The target is an amidase immunity protein of the type VI secretion system (T6SS) from Pedobacter.

Target sequence: MGILLYTGGCKVRKNEAMEAILKERRQWMKEYALCSCLSLVGKQDTAFRNDISQTVYVEITDYSRTTKNNLYNAVDSLAYKAFNSITPTQIADYEGKKPYMMSCIEFSQSEELDSLIRRYDYQIQNNP

Starting binder: SKEIRRAIRQLLAGFQKAKEAYKRARENGEEPGDFLVLLSPEAFGKMDPDDPYYPAYAEFHRALQAFLKALQ

Predicted complex (target, then binder):
């Protein structure tokens, strides 16, 4: 099978290639959302946790590369809302502590975030 | 930053595998408790290594440690 036959067959499946690109770029935005939420944890934690959160914040800015568009702003706003909505866990010791790290991770994988990101699919696929 | 990004991706993949293991435990009629509590380093440190769900939680915690190390 020559290269032309493979490329010719692949053009019939352009929707699959586009879906793969969208899936990868949506994952990038979920990774950004995690970092956005975790940067807020740094304002609440000890110096060591703050140092970790500041390093993650630096990675967020590198990751975003100064893009200041509606998608990044919407994700930041949702991360802020999610962070401030973290409730004390039902941990067996019942100290009422807030599980910030794990809650930010859970937020980054939430259906609400996924739905938000998907509203920007056109922007994601055409302007990474 | 590619190291950090890879570590984040592995962390999130590990989280999903742990969540799938948690869902299977619930579907099997087990009462595993609060998911976020089970993900804590304290709870994992007390987990029986022979627990059938241990491999999934161990994968998550390895990814968490790699993520924290990548931040240094």
């Amino acid at each position: 099978m020559g290269i032309l036959l493979y490329t010719g067959g692949c053009k019939v499946r352009k929707n699959e290639a586009m879906e793969a690109i969208l899936k990868e770029r949506r994952q990038w935005m979920k990774e950004y959302a995690l970092c956005s939420c975790l940067s807020l944890v740094g304002k609440q934690d000890t110096a060591f946790r703050n140092d970790i959160s500041q390093t993650v914040y630096v990675e967020i800015t590198d990751y975003s590369r100064t893009t200041k568009n509606n998608l990044y702003n919407a994700v930041d706003s949702l991360a802020y809302k999610a962070f401030n909505s973290i409730t004390p866990t039902q941990i067996a010791d019942y100290e009422g502590k807030k599980p910030y790290m794990m809650s930010c991770i859970e937020f980054s994988q939430s259906e609400e975030l996924d739905s938000l990101i998907r509203r920007y699919d056109y922007q994601i696929q055409n302007n990474p | 930053s590619k190291e950090i990004r890879r570590a984040i991706r592995q962390l999130l993949a590990g989280f999903q595998k742990a969540k799938e293991a948690y869902k299977r435990a619930r579907e099997n009629g087990e009462e595993p408790g609060d998911f976020l509590v089970l993900l804590s380093p304290e709870a994992f440190g007390k987990m029986d290594p022979d627990d059938p769900y241990y491999p999934a939680y161990a994968e998550f915690h390895r990814a968490l440690q790699a993520f924290l190390k990548a931040l240094q």

All structures and binding outcomes here are computed predictions, not experimental measurements.

Problem 1. The starting binder is the first template. Its Ser1 grazes target Glu59, while its Ile8 rests on target Glu31, Phe67 on Leu38, and Leu71 on Ile52 and Val56. What follows from Ser1 to Tyr, Ile8 to Phe, Phe67 to Tyr and Leu71 to Pro?

Solution. The variant ranks far lower and is dropped. It cannot be placed reliably on the target. Proline may disrupt helix 4 and the larger side chains may crowd the interface, but their effects cannot be separated.

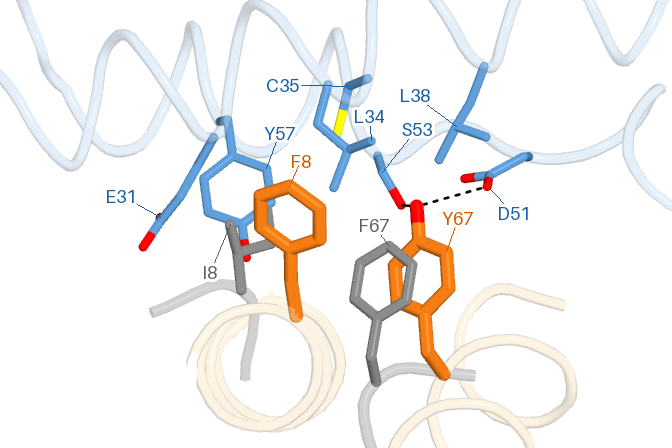
Ile8 to Phe and Phe67 to Tyr near target Glu31 and Leu38, with old side chains gray, new ones orange and target residues blue. The close-ups each come from a single predicted structure, whose polar contacts are dashed; a bond that most other predictions lack is treated as absent in the text.

Problem 2. Binder Leu71, in helix 4, lies against target Ile52 and Val56. What does Leu71 to Thr do?

Solution. Predicted affinity holds about steady, and the template stays. Threonine keeps only the Ile52 contact, while binder Leu64 gains target Met102. This position seems to tolerate a smaller, more polar residue.

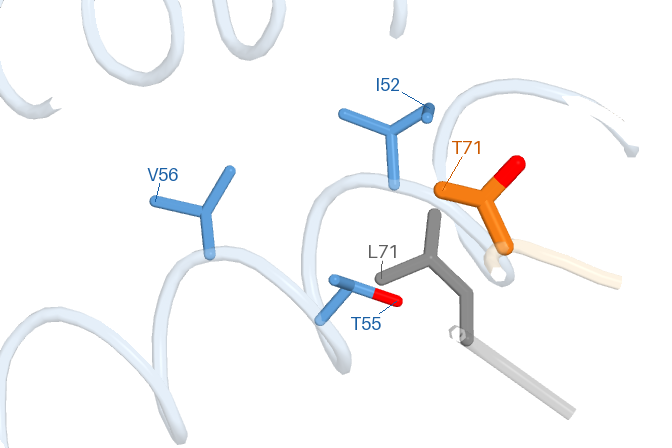
Leu71 to Thr beside target Ile52, Thr55 and Val56.

Problem 3. In binder helix 1, Leu11 touches target Ile105, and Leu12 touches target Glu31, Leu34 and Gln109. How do Leu11 to Gln and Leu12 to Glu fare?

Solution. They are predicted to diminish binding greatly, and no dependable pose emerges. Burying polar groups in place of leucines is probably costly, especially with an acid facing Glu31.

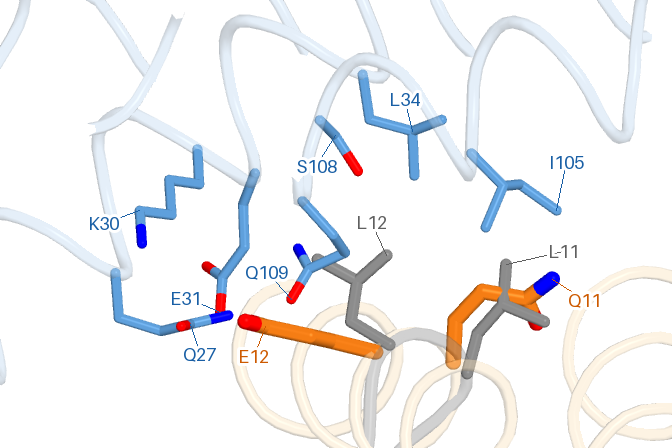
Leu11 to Gln and Leu12 to Glu, laid onto the earlier pose, near target Glu31, Leu34 and Ile105.

Problem 4. Binder Arg5 lies against target Trp28 and Tyr63 and pairs with Glu31, while binder Arg9 forms salt bridges to target Glu24 and Glu31. What happens with Arg5 to Phe and Arg9 to Lys?

Solution. Predicted affinity decreases. Phe5 meets target Glu59 and Ile60 instead, and Lys9 bridges only to Glu31. Poorer charge pairing with this acidic patch is a likely cause.

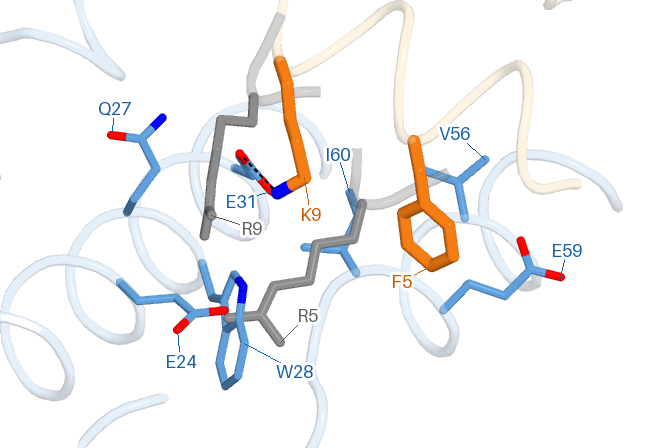
Arg5 to Phe and Arg9 to Lys among target Glu24, Trp28, Glu31 and Glu59.

Problem 5. Asp34, in a binder loop, only brushes target Gln90. How does Asp34 to Tyr compare?

Solution. It ranks lower. The tyrosine finds no lasting partner and the binder shifts, its Phe15 gaining target Met102 and its Leu36 losing target Glu106. The cost may come from this repositioning.

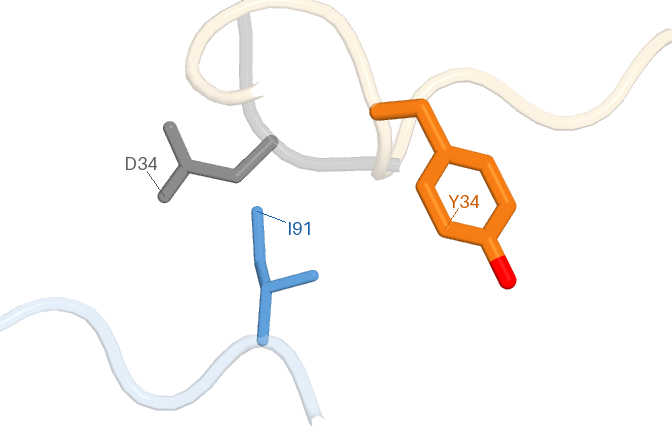
Asp34 to Tyr near target Ile91, with the old binder laid onto the new pose.

Problem 6. Binder Phe15, in helix 1, covers target Ile105, Glu106 and Gln109, and binder Leu71 meets target Ile52 and Val56. What comes of Phe15 to Tyr with Leu71 to Met?

Solution. The pair is predicted to boost binding and enters the template. Both residues keep their partners, and Met71 adds a backbone hydrogen bond to target Ser53, though binder Leu36 leaves Glu106. Tyrosine may suit its partly polar surroundings, or flexible methionine may settle more easily; this round cannot say which.

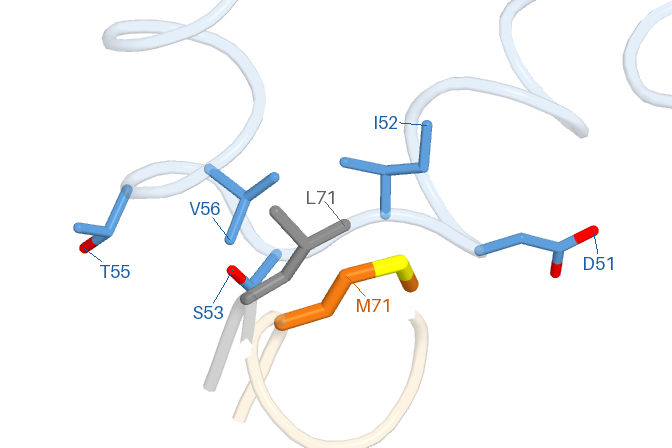
Leu71 to Met beside target Ile52, Ser53 and Val56.

Problem 7. Binder Leu36, in helix 2, now only skims target Ile91 and Met102. What is the effect of Leu36 to Lys?

Solution. The ranking is essentially unchanged, so leucine stays. Lysine gains a hydrogen bond to target Ser103 and a salt bridge to Glu106. However, target Glu31 loses its bridge to binder Arg5 and its packing with Arg9, which may cancel the gain.

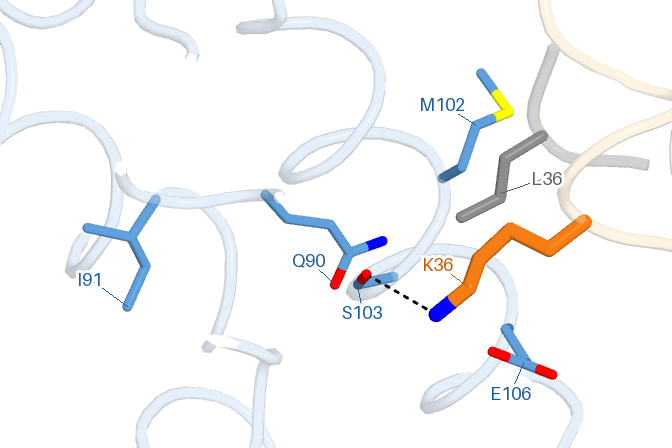
Leu36 to Lys near target Met102, Ser103 and Glu106.

Problem 8. Binder Leu12 contacts target Glu31 and Gln109, and binder Gln16 hydrogen-bonds to that same glutamine. Where do Leu12 to Tyr and Gln16 to Tyr leave the design?

Solution. It ranks below the template. Tyr12 reaches target Gln27, Leu34 and Gln109 and hydrogen-bonds to Ser108, while Tyr16 keeps the Gln109 bond. Some packing on target Glu31 and Met101 is lost, but the contacts do not clearly explain the decline.

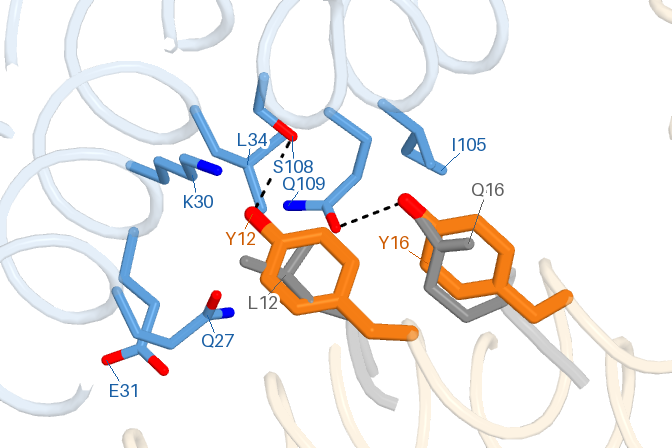
Leu12 to Tyr and Gln16 to Tyr near target Gln27, Leu34, Ser108 and Gln109.

Problem 9. Binder Ile8, in helix 1, sits against target Glu31. What does Ile8 to Asp bring?

Solution. Predicted affinity decreases sharply. Aspartate hydrogen-bonds to target Tyr57 but puts a negative charge beside Glu31, which loses its salt bridge to binder Arg5. Repulsion and the loss of a nonpolar side chain probably outweigh the contacts gained elsewhere.

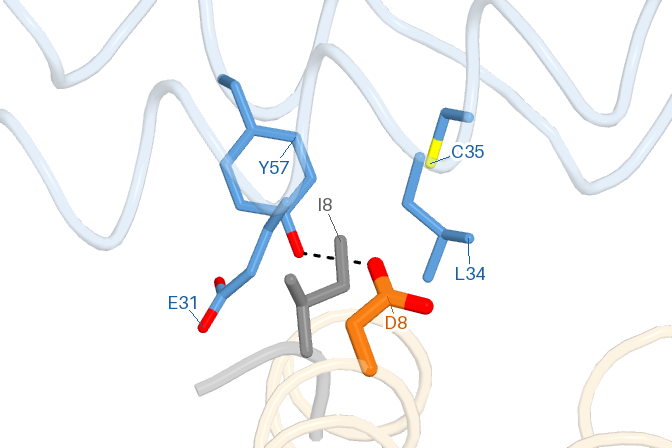
Ile8 to Asp beside target Glu31, Leu34 and Tyr57.

Problem 10. With binder Ile8 on target Glu31 and binder Gln16 bonded to target Gln109, how do Ile8 to Ala and Gln16 to Lys perform?

Solution. This variant ranks much lower. Ala8 scarcely reaches target Leu34, Lys16 forfeits the hydrogen bond, and binder Arg5 again loses its bridge to Glu31. Alanine may leave a gap, although either edit could be responsible.

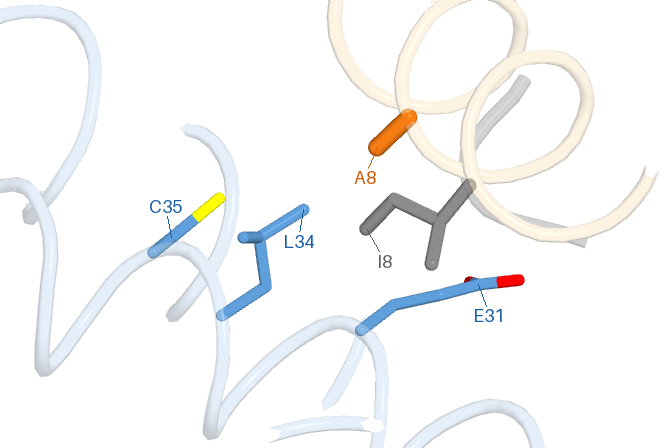
Ile8 to Ala near target Glu31, Leu34 and Cys35.

Problem 11. Binder Val37, in helix 2, leans on target Ile91. What results from Val37 to Gly?

Solution. Predicted affinity increases, and the edit is carried forward. Glycine itself makes only faint contact, but neighboring Leu36 now nestles against target Tyr94 and Pro99, with a backbone hydrogen bond to Tyr94. Removing a side chain plausibly lets helix 2 fit this target loop more closely.

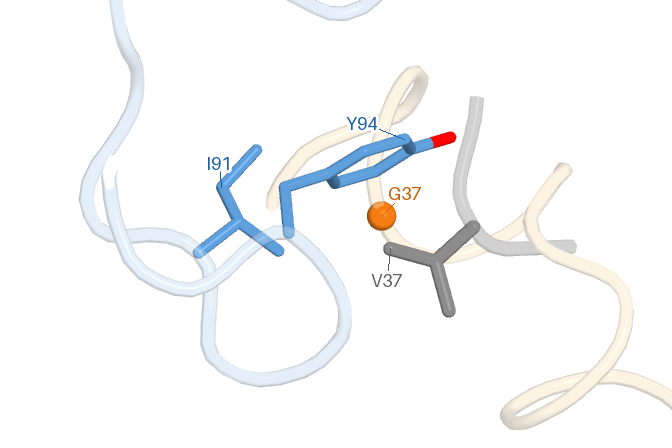
Val37 to Gly beside target Ile91 and Tyr94.

Problem 12. Binder Leu12 contacts target Glu31, Leu34 and Gln109. Binder Ile4 just grazes target Ile52 and Thr55, binder Leu64 grazes target Met102, and binder Arg26 has no steady partner. What happens with Ile4 to Leu, Leu12 to Phe, Arg26 to Leu and Leu64 to Tyr?

Solution. The combination ranks higher and becomes the template. Phe12 spans target Lys30, Glu31, Leu34, Ser108 and Gln109. Leu4 meets target Glu59 and Tyr64 meets target Met101, while Leu26 stays unengaged. Fuller packing from helices 1 and 4 probably helps, but no single edit can take the credit.

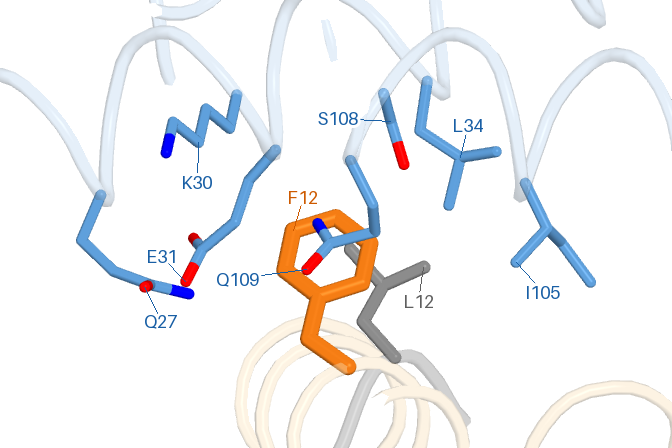
Leu12 to Phe among target Lys30, Glu31, Leu34, Ser108 and Gln109.

Problem 13. Binder Arg9 bridges target Glu24 and Glu31, and binder Leu36 touches target Ile91, Tyr94, Pro99 and Met102. How do Arg9 to Gln and Leu36 to Lys compare?

Solution. They rank about level with the template and are not kept. Gln9 hydrogen-bonds to Glu31. Lys36 retains Met102 but trades the loop for a hydrogen bond to target Ser103 and a salt bridge to Glu106. Gains and losses appear to balance.

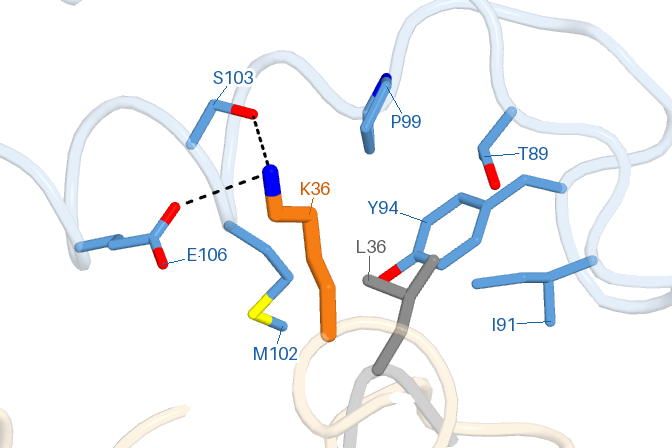
Leu36 to Lys near target Tyr94, Met102, Ser103 and Glu106.

Problem 14. Binder Ile8 now touches target Glu31 and Leu34, and binder Arg9 pairs with target Glu24 and Glu31. What do Ile8 to Tyr and Arg9 to His do?

Solution. A large decrease in affinity is predicted. Tyr8 keeps the same neighbors, but His9 lies against target Gln27 without either salt bridge, and the binder moves. The bulky ring, the lost charge or both may be at fault.

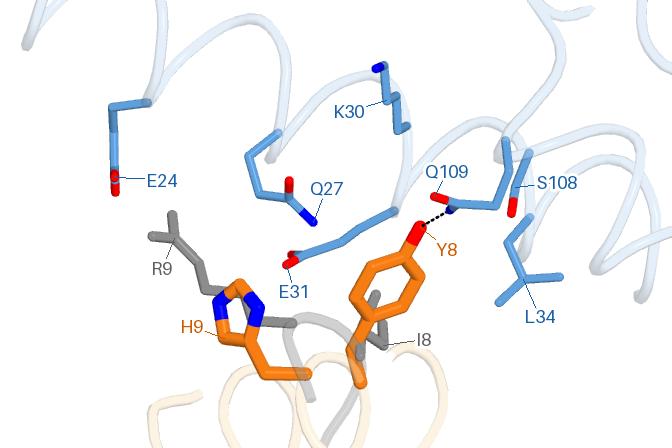
Ile8 to Tyr and Arg9 to His near target Glu24, Gln27, Glu31 and Leu34.

Problem 15. Binder Leu39, in helix 2, rests on target Met102, and binder Tyr64, in helix 4, on target Met101. What follows from Leu39 to Arg and Tyr64 to Phe?

Solution. The design ranks far lower. Phe64 contacts target Met101, Met102 and Ile105, while Arg39 leaves Met102 for a salt bridge to target Glu106. Binder Phe35 also loses Met102, and binder Leu36 loses target Tyr94. Loosened packing along helix 2 may cost more than the new bridge returns.

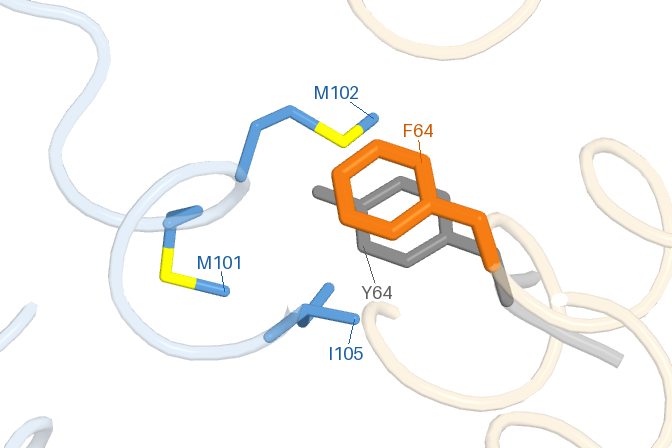
Tyr64 to Phe beside target Met101, Met102 and Ile105.

Problem 16. Binder Phe35 and Phe60 press on target Met102 from helices 2 and 4. How do Phe35 to Ile and Phe60 to Leu fare?

Solution. Together they are predicted to diminish binding severely. Both replacements hardly reach Met102, suggesting that this spot needs size as well as hydrophobicity.

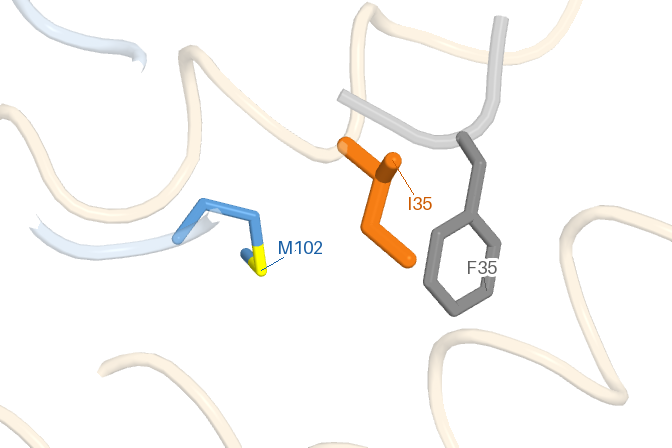
Phe35 to Ile beside target Met102.

Problem 17. Binder Phe67, in helix 4, lies among target Leu34, Leu38 and Met101. What is the effect of Phe67 to Asp?

Solution. Predicted affinity decreases steeply, and no trustworthy pose is found. A short, charged side chain probably cannot cover this nonpolar patch and is costly to pull out of water.

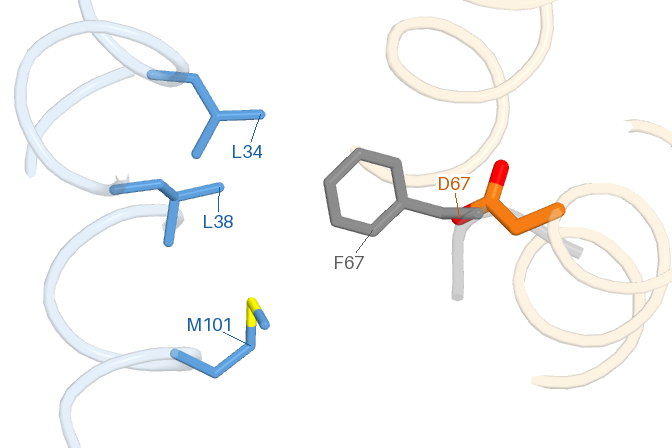
Phe67 to Asp, laid onto the earlier pose, near target Leu34, Leu38 and Met101.

Problem 18. Binder Ile8 sits against target Glu31 and Leu34. How does Ile8 to His rank?

Solution. It ranks far below the template, with its placement on the target uncertain. A polar ring presumably fits poorly here. Every round that replaces Ile8 fares badly, consistent with a preference for a medium-sized aliphatic side chain.

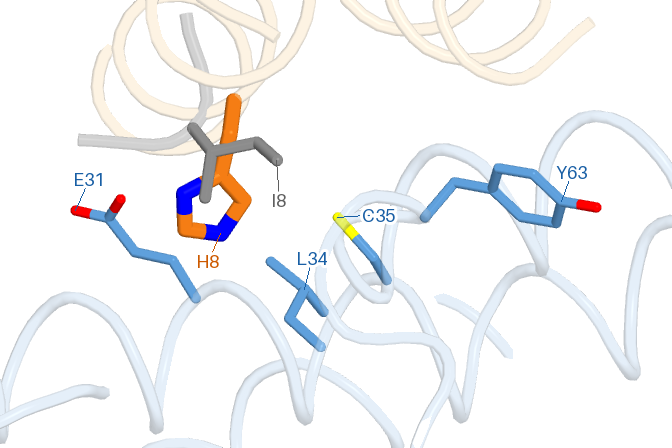
Ile8 to His near target Glu31, Leu34, Cys35 and Tyr63.

The best design comes from round 12 and ranks far higher than the start. It carries Ile4 to Leu, Leu12 to Phe, Phe15 to Tyr, Arg26 to Leu, Val37 to Gly, Leu64 to Tyr and Leu71 to Met.

Final binder: SKELRRAIRQLFAGYQKAKEAYKRALENGEEPGDFLGLLSPEAFGKMDPDDPYYPAYAEFHRAYQAFLKAMQ

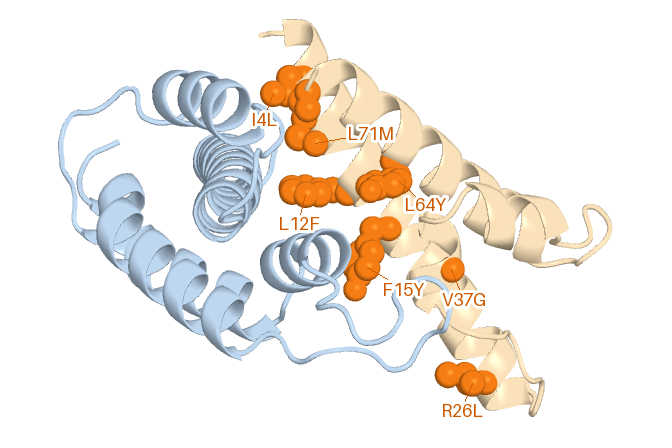
The final complex, with the target pale blue, the binder pale orange and side chains that differ from the start as orange spheres.

The predictions favor a hydrophobic core with polar contacts around it. In binder helix 1, that means Ile8 against target Glu31 and Leu34, Leu11 on target Ile105, and aromatic residues at 12 and 15 near target Gln109. Flanking them, binder Arg5 lies on target Trp28 and Tyr63, and binder Arg9 pairs with target Glu24 and Glu31, although glutamine at 9 is tolerated alongside Lys36.

In helices 2 and 4, the predictions favor large nonpolar side chains: binder Phe35, Leu39 and Phe60 around target Met102, and binder Phe67 on target Leu34, Leu38 and Met101, with binder Tyr64 sharing that methionine. Glycine at binder position 37 appears to help Leu36 reach target Tyr94, while position 71 accepts leucine, threonine or methionine.

The predictions disfavor replacing Ile8, putting charge into the core or shrinking the rings around target Met102. They also show no benefit from new salt bridges that come at the expense of existing packing.